A tryptophan sits on one helix of this DUF4350 domain-containing protein, beside a nonpolar patch of methionine, tyrosine and leucines. That patch is part of the site for a three-helix minibinder of 63 residues. All structures and binding outcomes here are predicted, not measured.

Target sequence: MLVVAPVFREEALMRAVWENVRAKRGQVILVTSFEAVRDPASYFLSLVALGAKAYLVPSWPLKPEGSFVVVDGKKGVMGPLVAGLADPEGKTREFREDEVAKWYSYGFALARSGVPFEYDAQGAALAHILRRLGFGR

Starting binder: SPEEEGLFTPEGARRVRAFYRRRTRAKIAAAERELARVDPGSPRGRELRQQIADLRFVLEALQ

Predicted complex (target, then binder):
């Protein structure tokens, strides 16, 4: 699963992303702005703590309407609701079949231009630390 | 699980931020210790300086 958004405020989508990471149905990759790290309403760090790989893009190139998710490289959704931002004009839509490959490739190119956030794959060690901080009670 | 779902609350997000801030500082300190033991102009020295710069960039965002 590939998620490209400037922030991650949509709780229901973030829980669905977490379920994919937990179920080991594939790798979850987040491509985002530094605003997602600074934003106290963003669930970015929670997803990284659960094992998502992340890339931070210093100069974010997309409008909120250009936020997207690609699932299994085969289907996806684009629009502000992906980021958990307002969508009063109803611009959030599913991709057509013929545009998925383009957006998937664009998302990976953006990730390669970014700064990797994850530094190790210590899920067990992280779970232990989260319990010491009171998350696993 | 209910414990993991706690990570999707404002309180959970705040605690995770504090954890990653501490972890990032620890990684910077470790990289700085290794850099002190190598030639700064060597390939490893350049790699460590880049790693530290990236980690400091992330730490700034965690403030």
């Amino acid at each position: 699963m590939l998620v490209v958004a400037p922030v991650f405020r949509e709780e229901a989508l973030m829980r669905a992303v977490w379920e994919n990471v937990r179920a080991k149905r594939g790798q979850v990759i987040l491509v985002t702005s530094f605003e997602a790290v600074r934003d106290p309403a963003s669930y970015f760090l929670s997803l990284v703590a659960l094992g998502a790989k992340a890339y931070l893009v210093p100069s974010w190139p997309l409008k909120p309407e250009g936020s997207f998710v690609v699932v299994d490289g085969k289907k996806g959704v684009m629009g502000p609701l992906v980021a958990g931002l307002a969508d009063p004009e109803g611009k959030t839509r599913e991709f057509r079949e013929d545009e998925v490959a383009k957006w998937y490739s664009y998302g990976f190119a953006l990730a390669r231009s970014g700064v990797p956030f994850e530094y190790d794959a210590q899920g067990a060690a992280l779970a232990h630390i989260l319990r010491r901080l009171g998350f696993g009670r | 699980s209910p414990e993991e779902e706690g990570l999707f609350t404002p309180e959970g997000a705040r605690r995770v931020r504090a954890f990653y801030r501490r972890r990032t500082r620890a990684k910077i300190a470790a990289a700085e210790r290794e850099l002190a033991r190598v030639d700064p102009g060597s390939p490893r020295g350049r790699e460590l300086r880049q790693q530290i710069a990236d980690l400091r960039f992330v730490l700034e965002a965690l403030q």

The tryptophan is target W18. From binder helix 1, F8 nestles against it and target M14, Y43, L47 and L50, while E4 forms a salt bridge with target R22. Helix 2 lays V16 on target L45 and Y20 on target A49 and F117, and helix 3 covers target F34 and V37. Each candidate mutates the running best, initially this starting binder.

In the E5N, R15V, R17E variant, predicted recognition of the target is poorer than in the running best. No reliable pose emerges. Binder R17 had hydrogen-bonded to the backbone of target V37. Glutamate cannot donate that bond and may be repelled by target R38, though the other mutations could matter too.

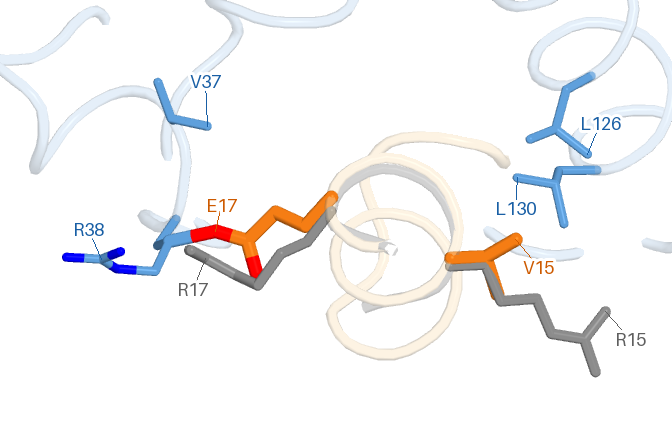
R17E and R15V near target V37, R38, L126 and L130, with the old binder overlaid on the new pose, old side chains gray, new ones orange and target residues blue. Here and below, any dashes link polar atoms that lie close in one sampled model; a bond that most other predictions lack is treated as absent in the text.

Make F8Y and R17K, and the modelled binder now binds the target less readily. Its placement becomes uncertain. Both changes look conservative, but tyrosine brings a hydroxyl to a largely nonpolar patch, and lysine offers fewer hydrogen-bonding options than arginine.

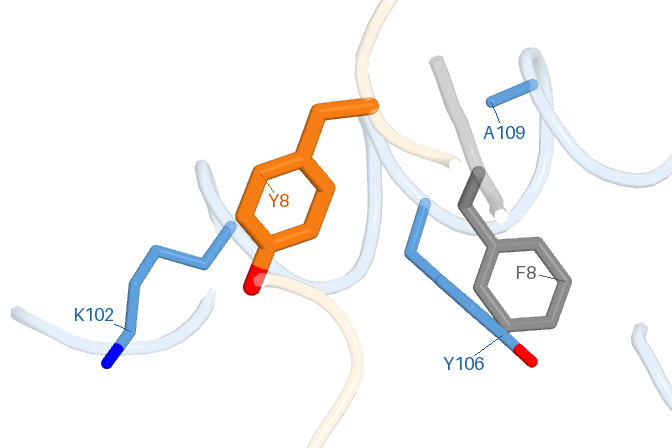
F8Y, overlaid on the new pose, near target K102, Y106 and A109.

There is reason to expect that S1W, E4V and V16N make binding weaker. Binder S1 had no steady contact, but valine at position 4 cannot pair with target R22, and asparagine is a polar substitute for a valine that touched target L45 and F135. Either could explain the lack of a convincing pose.

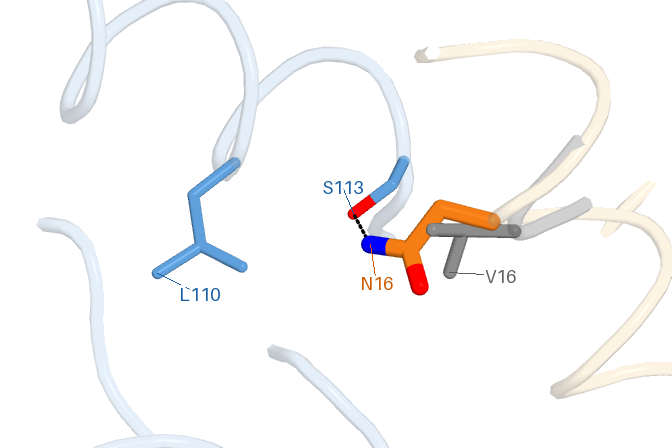
V16N, overlaid on the new pose, near target L110 and S113.

Consider L7Y with V16F, which tends to worsen predicted binding. Binder L7 had rested on target L50, V16 on target L45, and both on target F135. Two aromatic rings may crowd this area, although the new pose is too uncertain to tell.

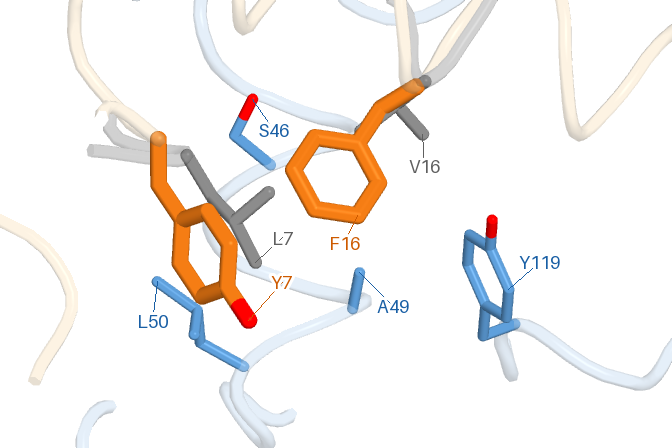
V16F and L7Y, overlaid on the new pose, near target S46, A49, L50 and Y119.

With F8I, F19W and V58G, computed binding comes out about equal to the running best. Isoleucine keeps most of binder F8's neighbours, suggesting that this patch can accept a nonpolar side chain without a ring. Binder W19 only grazes target Y119, G58 lets go of target F117, and K27 loses its salt bridge to target D120. The contacts do not explain why these losses cost so little. The mutations are not kept.

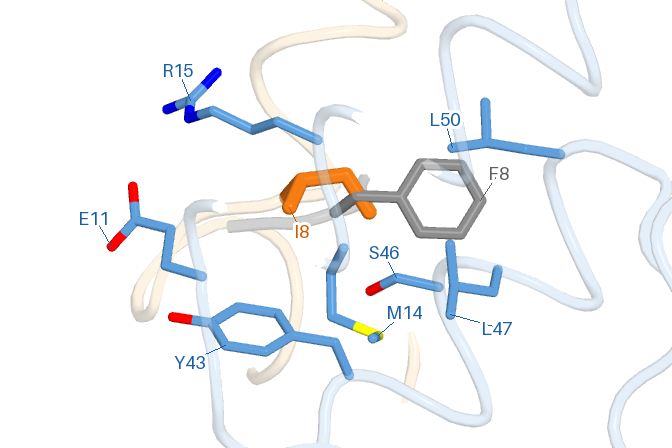
F8I, overlaid on the new pose, among target M14, Y43, L47 and L50.

If we introduce F8K and L62G, what we see is looser predicted binding, with no dependable pose. Burying lysine's charge in the patch beside target W18 is probably costly, and glycine removes the side chain that covered target V37 and L45.

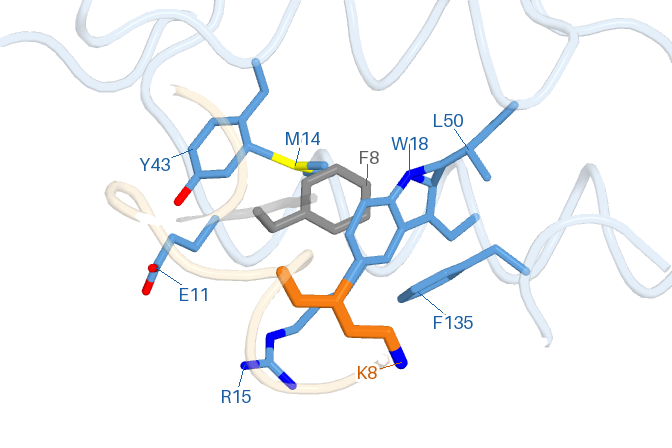
F8K beside target M14, W18, Y43 and L50.

In the R17V, K27W variant, modelled recognition is poorer than in the running best. Valine cannot reproduce arginine's hydrogen bond to target V37, nor tryptophan the salt bridge to target D120. Losing these polar links may be why the binder finds no clear placement.

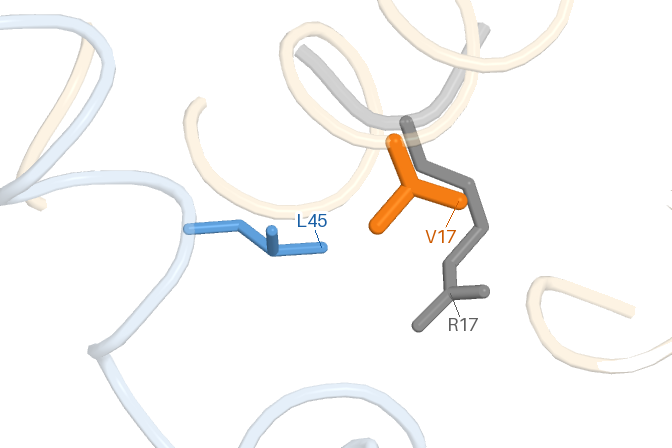
R17V, overlaid on the new pose, near target L45.

Make G12Y and F57I, and the binder is predicted to bind less readily, without a trustworthy pose. Binder G12 had just brushed target F135, so a tyrosine may not fit there. Isoleucine also replaces the ring that lay against target F34.

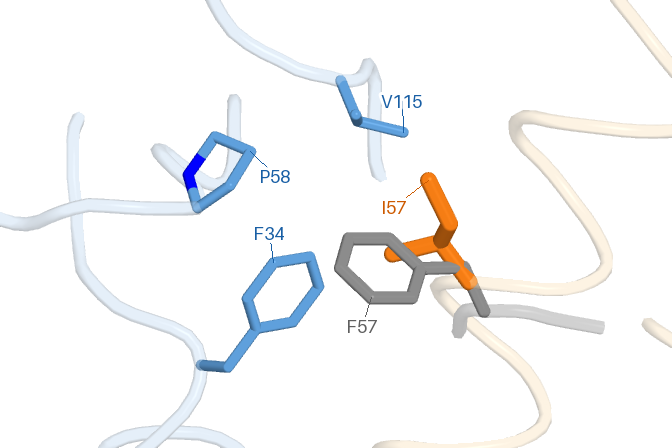
F57I with target F34, P58 and V115.

There is reason to expect that G6M, L7I and A13I make binding much stronger. Binder M6 reaches target F135, where glycine had no steady contact. Binder I7 keeps the backbone hydrogen bond to target S46 and the packing on L50 and F135, while binder I13 lightly touches the area around target Y43.

The pose also shifts, bringing binder E4 onto target L126, E5 onto target W18 and R23 onto target E118. Extra buried nonpolar surface plausibly helps, but no single mutation can take the credit. All three carry forward in the new running best.

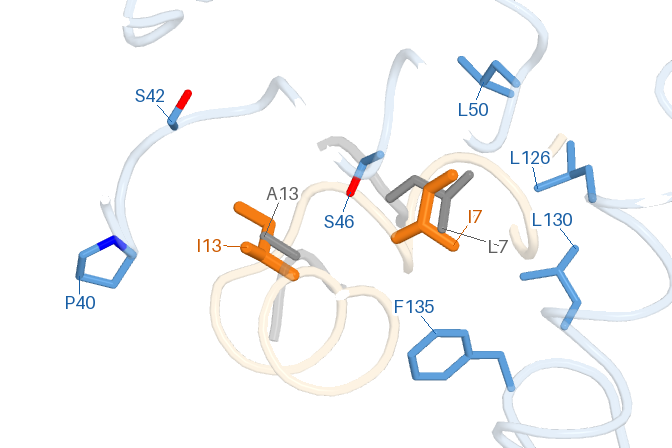
L7I and A13I with target P40, S42, S46, L50 and F135.

Consider F8Y, V16L and Y20L, which together worsen predicted binding sharply and leave no reliable pose. Binder Y20 had lain against target L45, A49, F117 and E118 and hydrogen-bonded to the A49 backbone. Leucine has neither its ring nor its hydroxyl, and tyrosine at binder position 8 is again a possible liability.

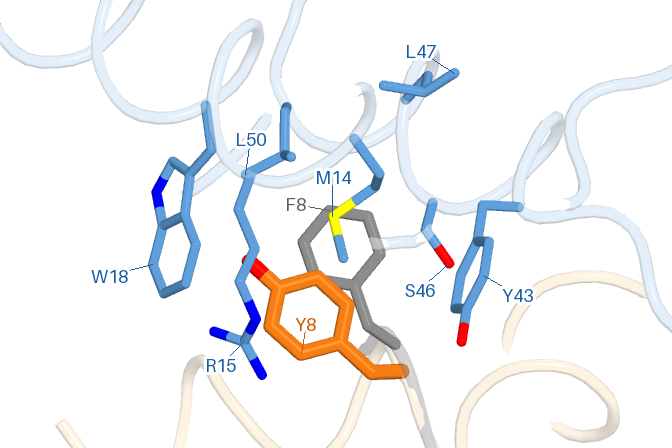
F8Y among target M14, W18, Y43 and L50.

With Y20F and R23L, computed binding comes out far weaker than for the running best. Binder F20 still touches target L45 and A49 but lacks the hydroxyl for the backbone bond. Binder L23 and K27 now lean on target Y119, and both salt bridges to target E118 are gone. A new hydrogen bond from binder T24 to target Y119 apparently cannot compensate.

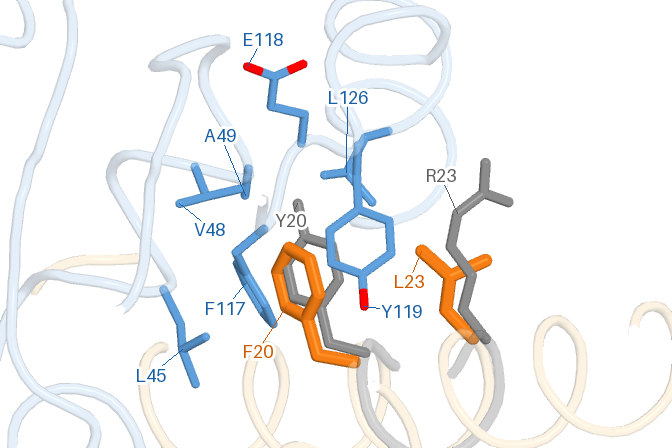
Y20F and R23L with target L45, A49, E118 and Y119.

If we introduce S1T, F8Y and I13V, we see much looser predicted binding and an unsettled pose. Binder S1 and I13 had only glancing contacts, so suspicion falls on the hydroxyl added at position 8. Every candidate with F8Y so far has lost ground, though always with other mutations present.

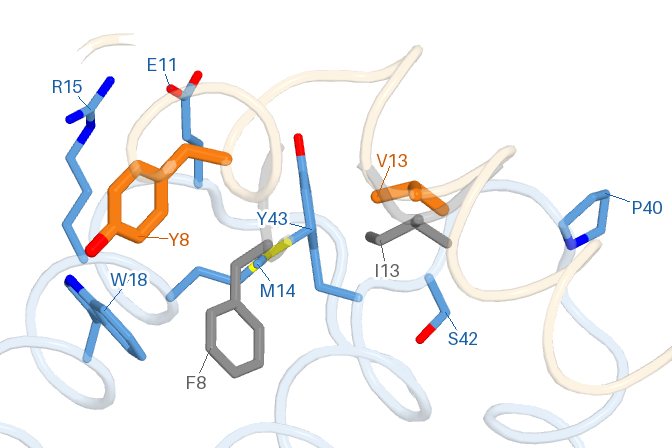
F8Y and I13V, overlaid on the new pose, near target M14, W18, P40 and Y43.

In the I7L, A61G, L62A variant, predicted recognition is far poorer than in the running best. Binder L7 keeps only its backbone bond to target S46, and the trimmed end of helix 3 no longer covers target V37 and L45. Binder R17 and Y20 also lose their hydrogen bonds to the target backbone, which suggests that helix 3 helps hold helix 2 in place.

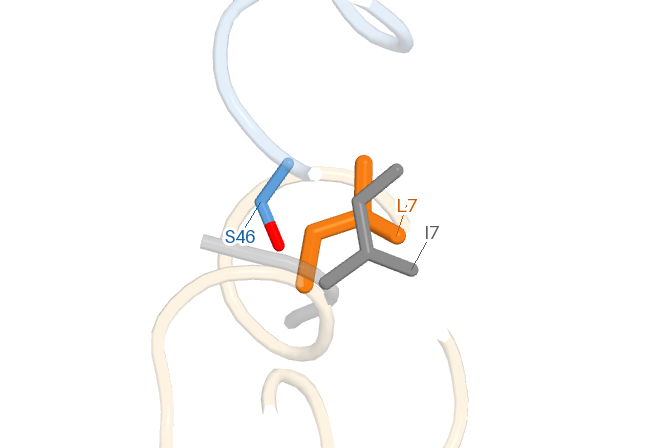
I7L, overlaid on the new pose, beside target S46.

Make I7M and F19L, and the modelled binder binds less readily. Binder M7 trades target L50 for L130, while position 19 moves from target I129 to R132 and L133. Binder R23 and K27 both lose their salt bridges to target E118, which may matter more than either local exchange.

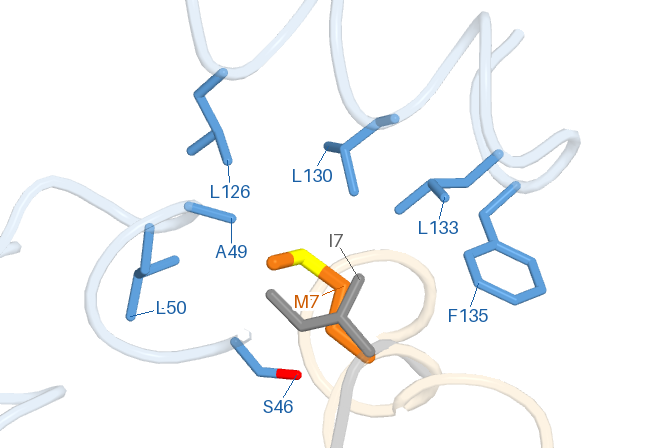
I7M among target S46, L50, L130 and F135.

There is reason to expect that E4P and F57Y make binding much weaker. Binder Y57 still rests on target F34. Proline keeps contact with target W18 but gives up target L50, L126 and the R22 salt bridge. It may also distort helix 1, since binder E5 and F8 both come away from target W18.

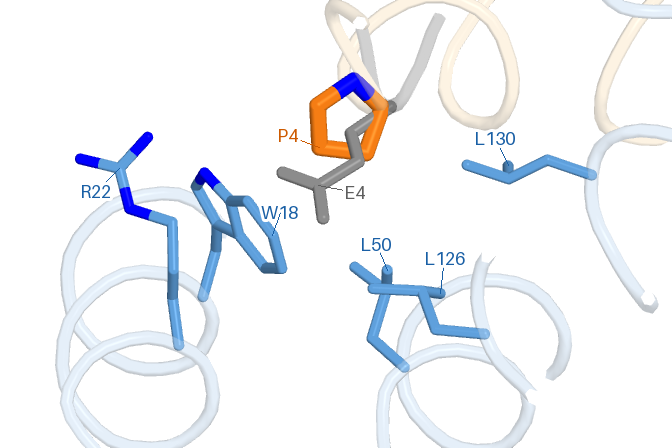
E4P with target W18, R22, L50 and L126.

Consider I7L with F57L, which tends to improve predicted binding. Binder L7 keeps the backbone bond to target S46 and the packing on L50 and F135, and now reaches target L130. Binder L57 still covers target F34, so a ring seems unnecessary there. The earlier setback involving I7L therefore probably owed more to trimming helix 3. This candidate becomes the running best.

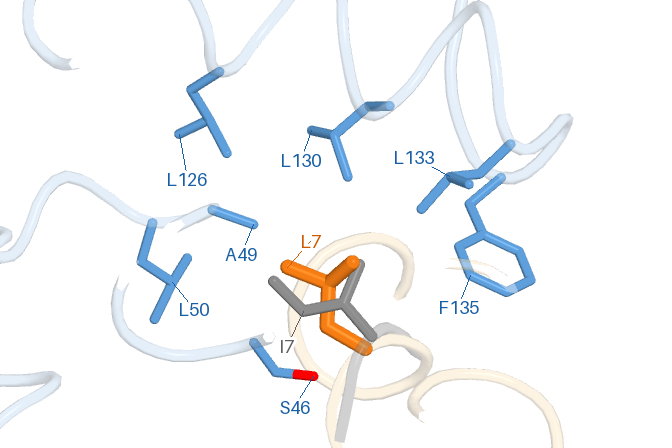
I7L among target S46, L50, L130 and F135.

With V16L and L62E, computed binding comes out weaker than for the running best. Binder L16 adds contacts with target S46, A49 and L133, but perhaps at its neighbours' expense: binder L7 leaves target L50, and binder Y20 leaves target A49. Binder E62 only skims the nonpolar surface around target V37, an unpromising place for a charge.

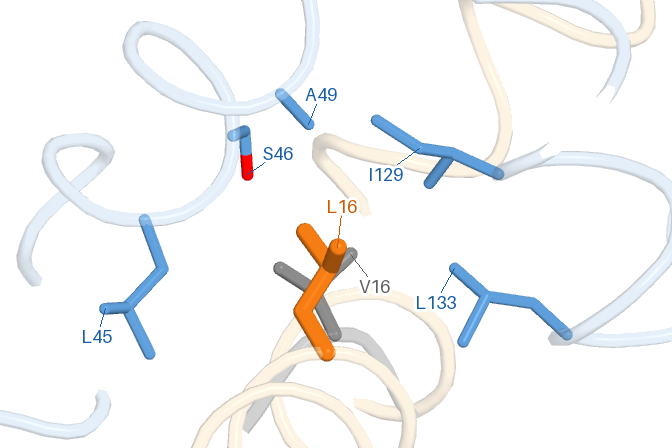
V16L with target L45, S46, A49 and L133.

If we introduce F19L and Y20E, we see far looser predicted binding. Binder L19 hardly reaches target I129, on which the phenylalanine had rested. Binder E20 touches target F117 and Y119 but abandons target L45 and A49, and the salt bridges to target E118 disappear. A negative charge so near that glutamate may be part of the problem.

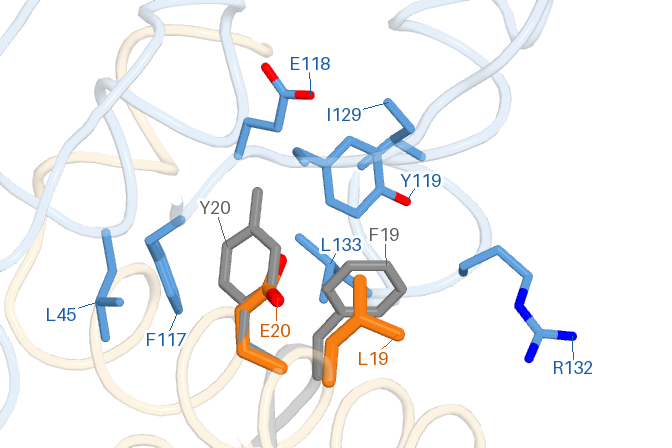
Y20E and F19L with target L45, F117, E118, Y119 and I129.

The best design overall is the one produced by I7L and F57L, and it is predicted to bind far better than the start, with a confidently modelled interface. Because position 7 has returned to leucine, its net mutations are G6M, A13I and F57L.

Final binder: SPEEEMLFTPEGIRRVRAFYRRRTRAKIAAAERELARVDPGSPRGRELRQQIADLRLVLEALQ

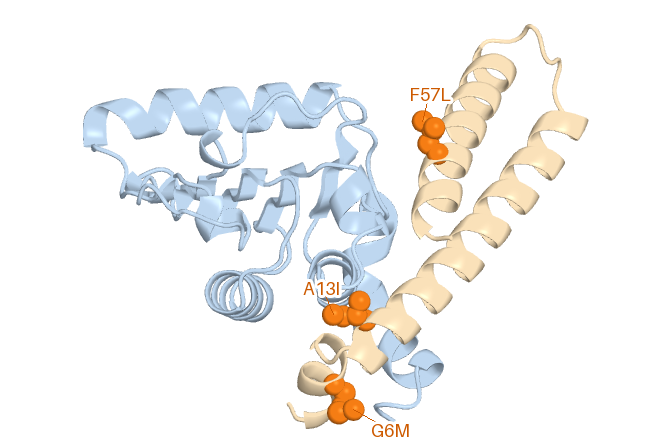
The final complex, with the target pale blue, the binder pale orange and the side chains changed by G6M, A13I and F57L as orange spheres.

For this target, the predictions favor a broad nonpolar face held by a few polar links, although the mutations came in groups and each position's role is an inference. On binder helix 1, they favor F8 in the patch beside target W18, with isoleucine a possible substitute. They also favor methionine at 6 and leucine or isoleucine at 7 against target F135, and glutamate at 4 paired with target R22.

On helix 2, the favored binder has I13 by target Y43, a compact V16 on target L45 and F19 on target I129. Binder R17 and Y20 supply hydrogen bonds to the target backbone, while R23 and K27 offer positive charge to target E118. On helix 3, binder L57, V58, A61 and L62 provide nonpolar cover for target F34, F117, V37 and L45.

The predictions disfavor designs that put a hydroxyl or charge at binder position 8, replace E4, R17 or Y20, shrink or charge L62, or give up the salt bridges to target E118.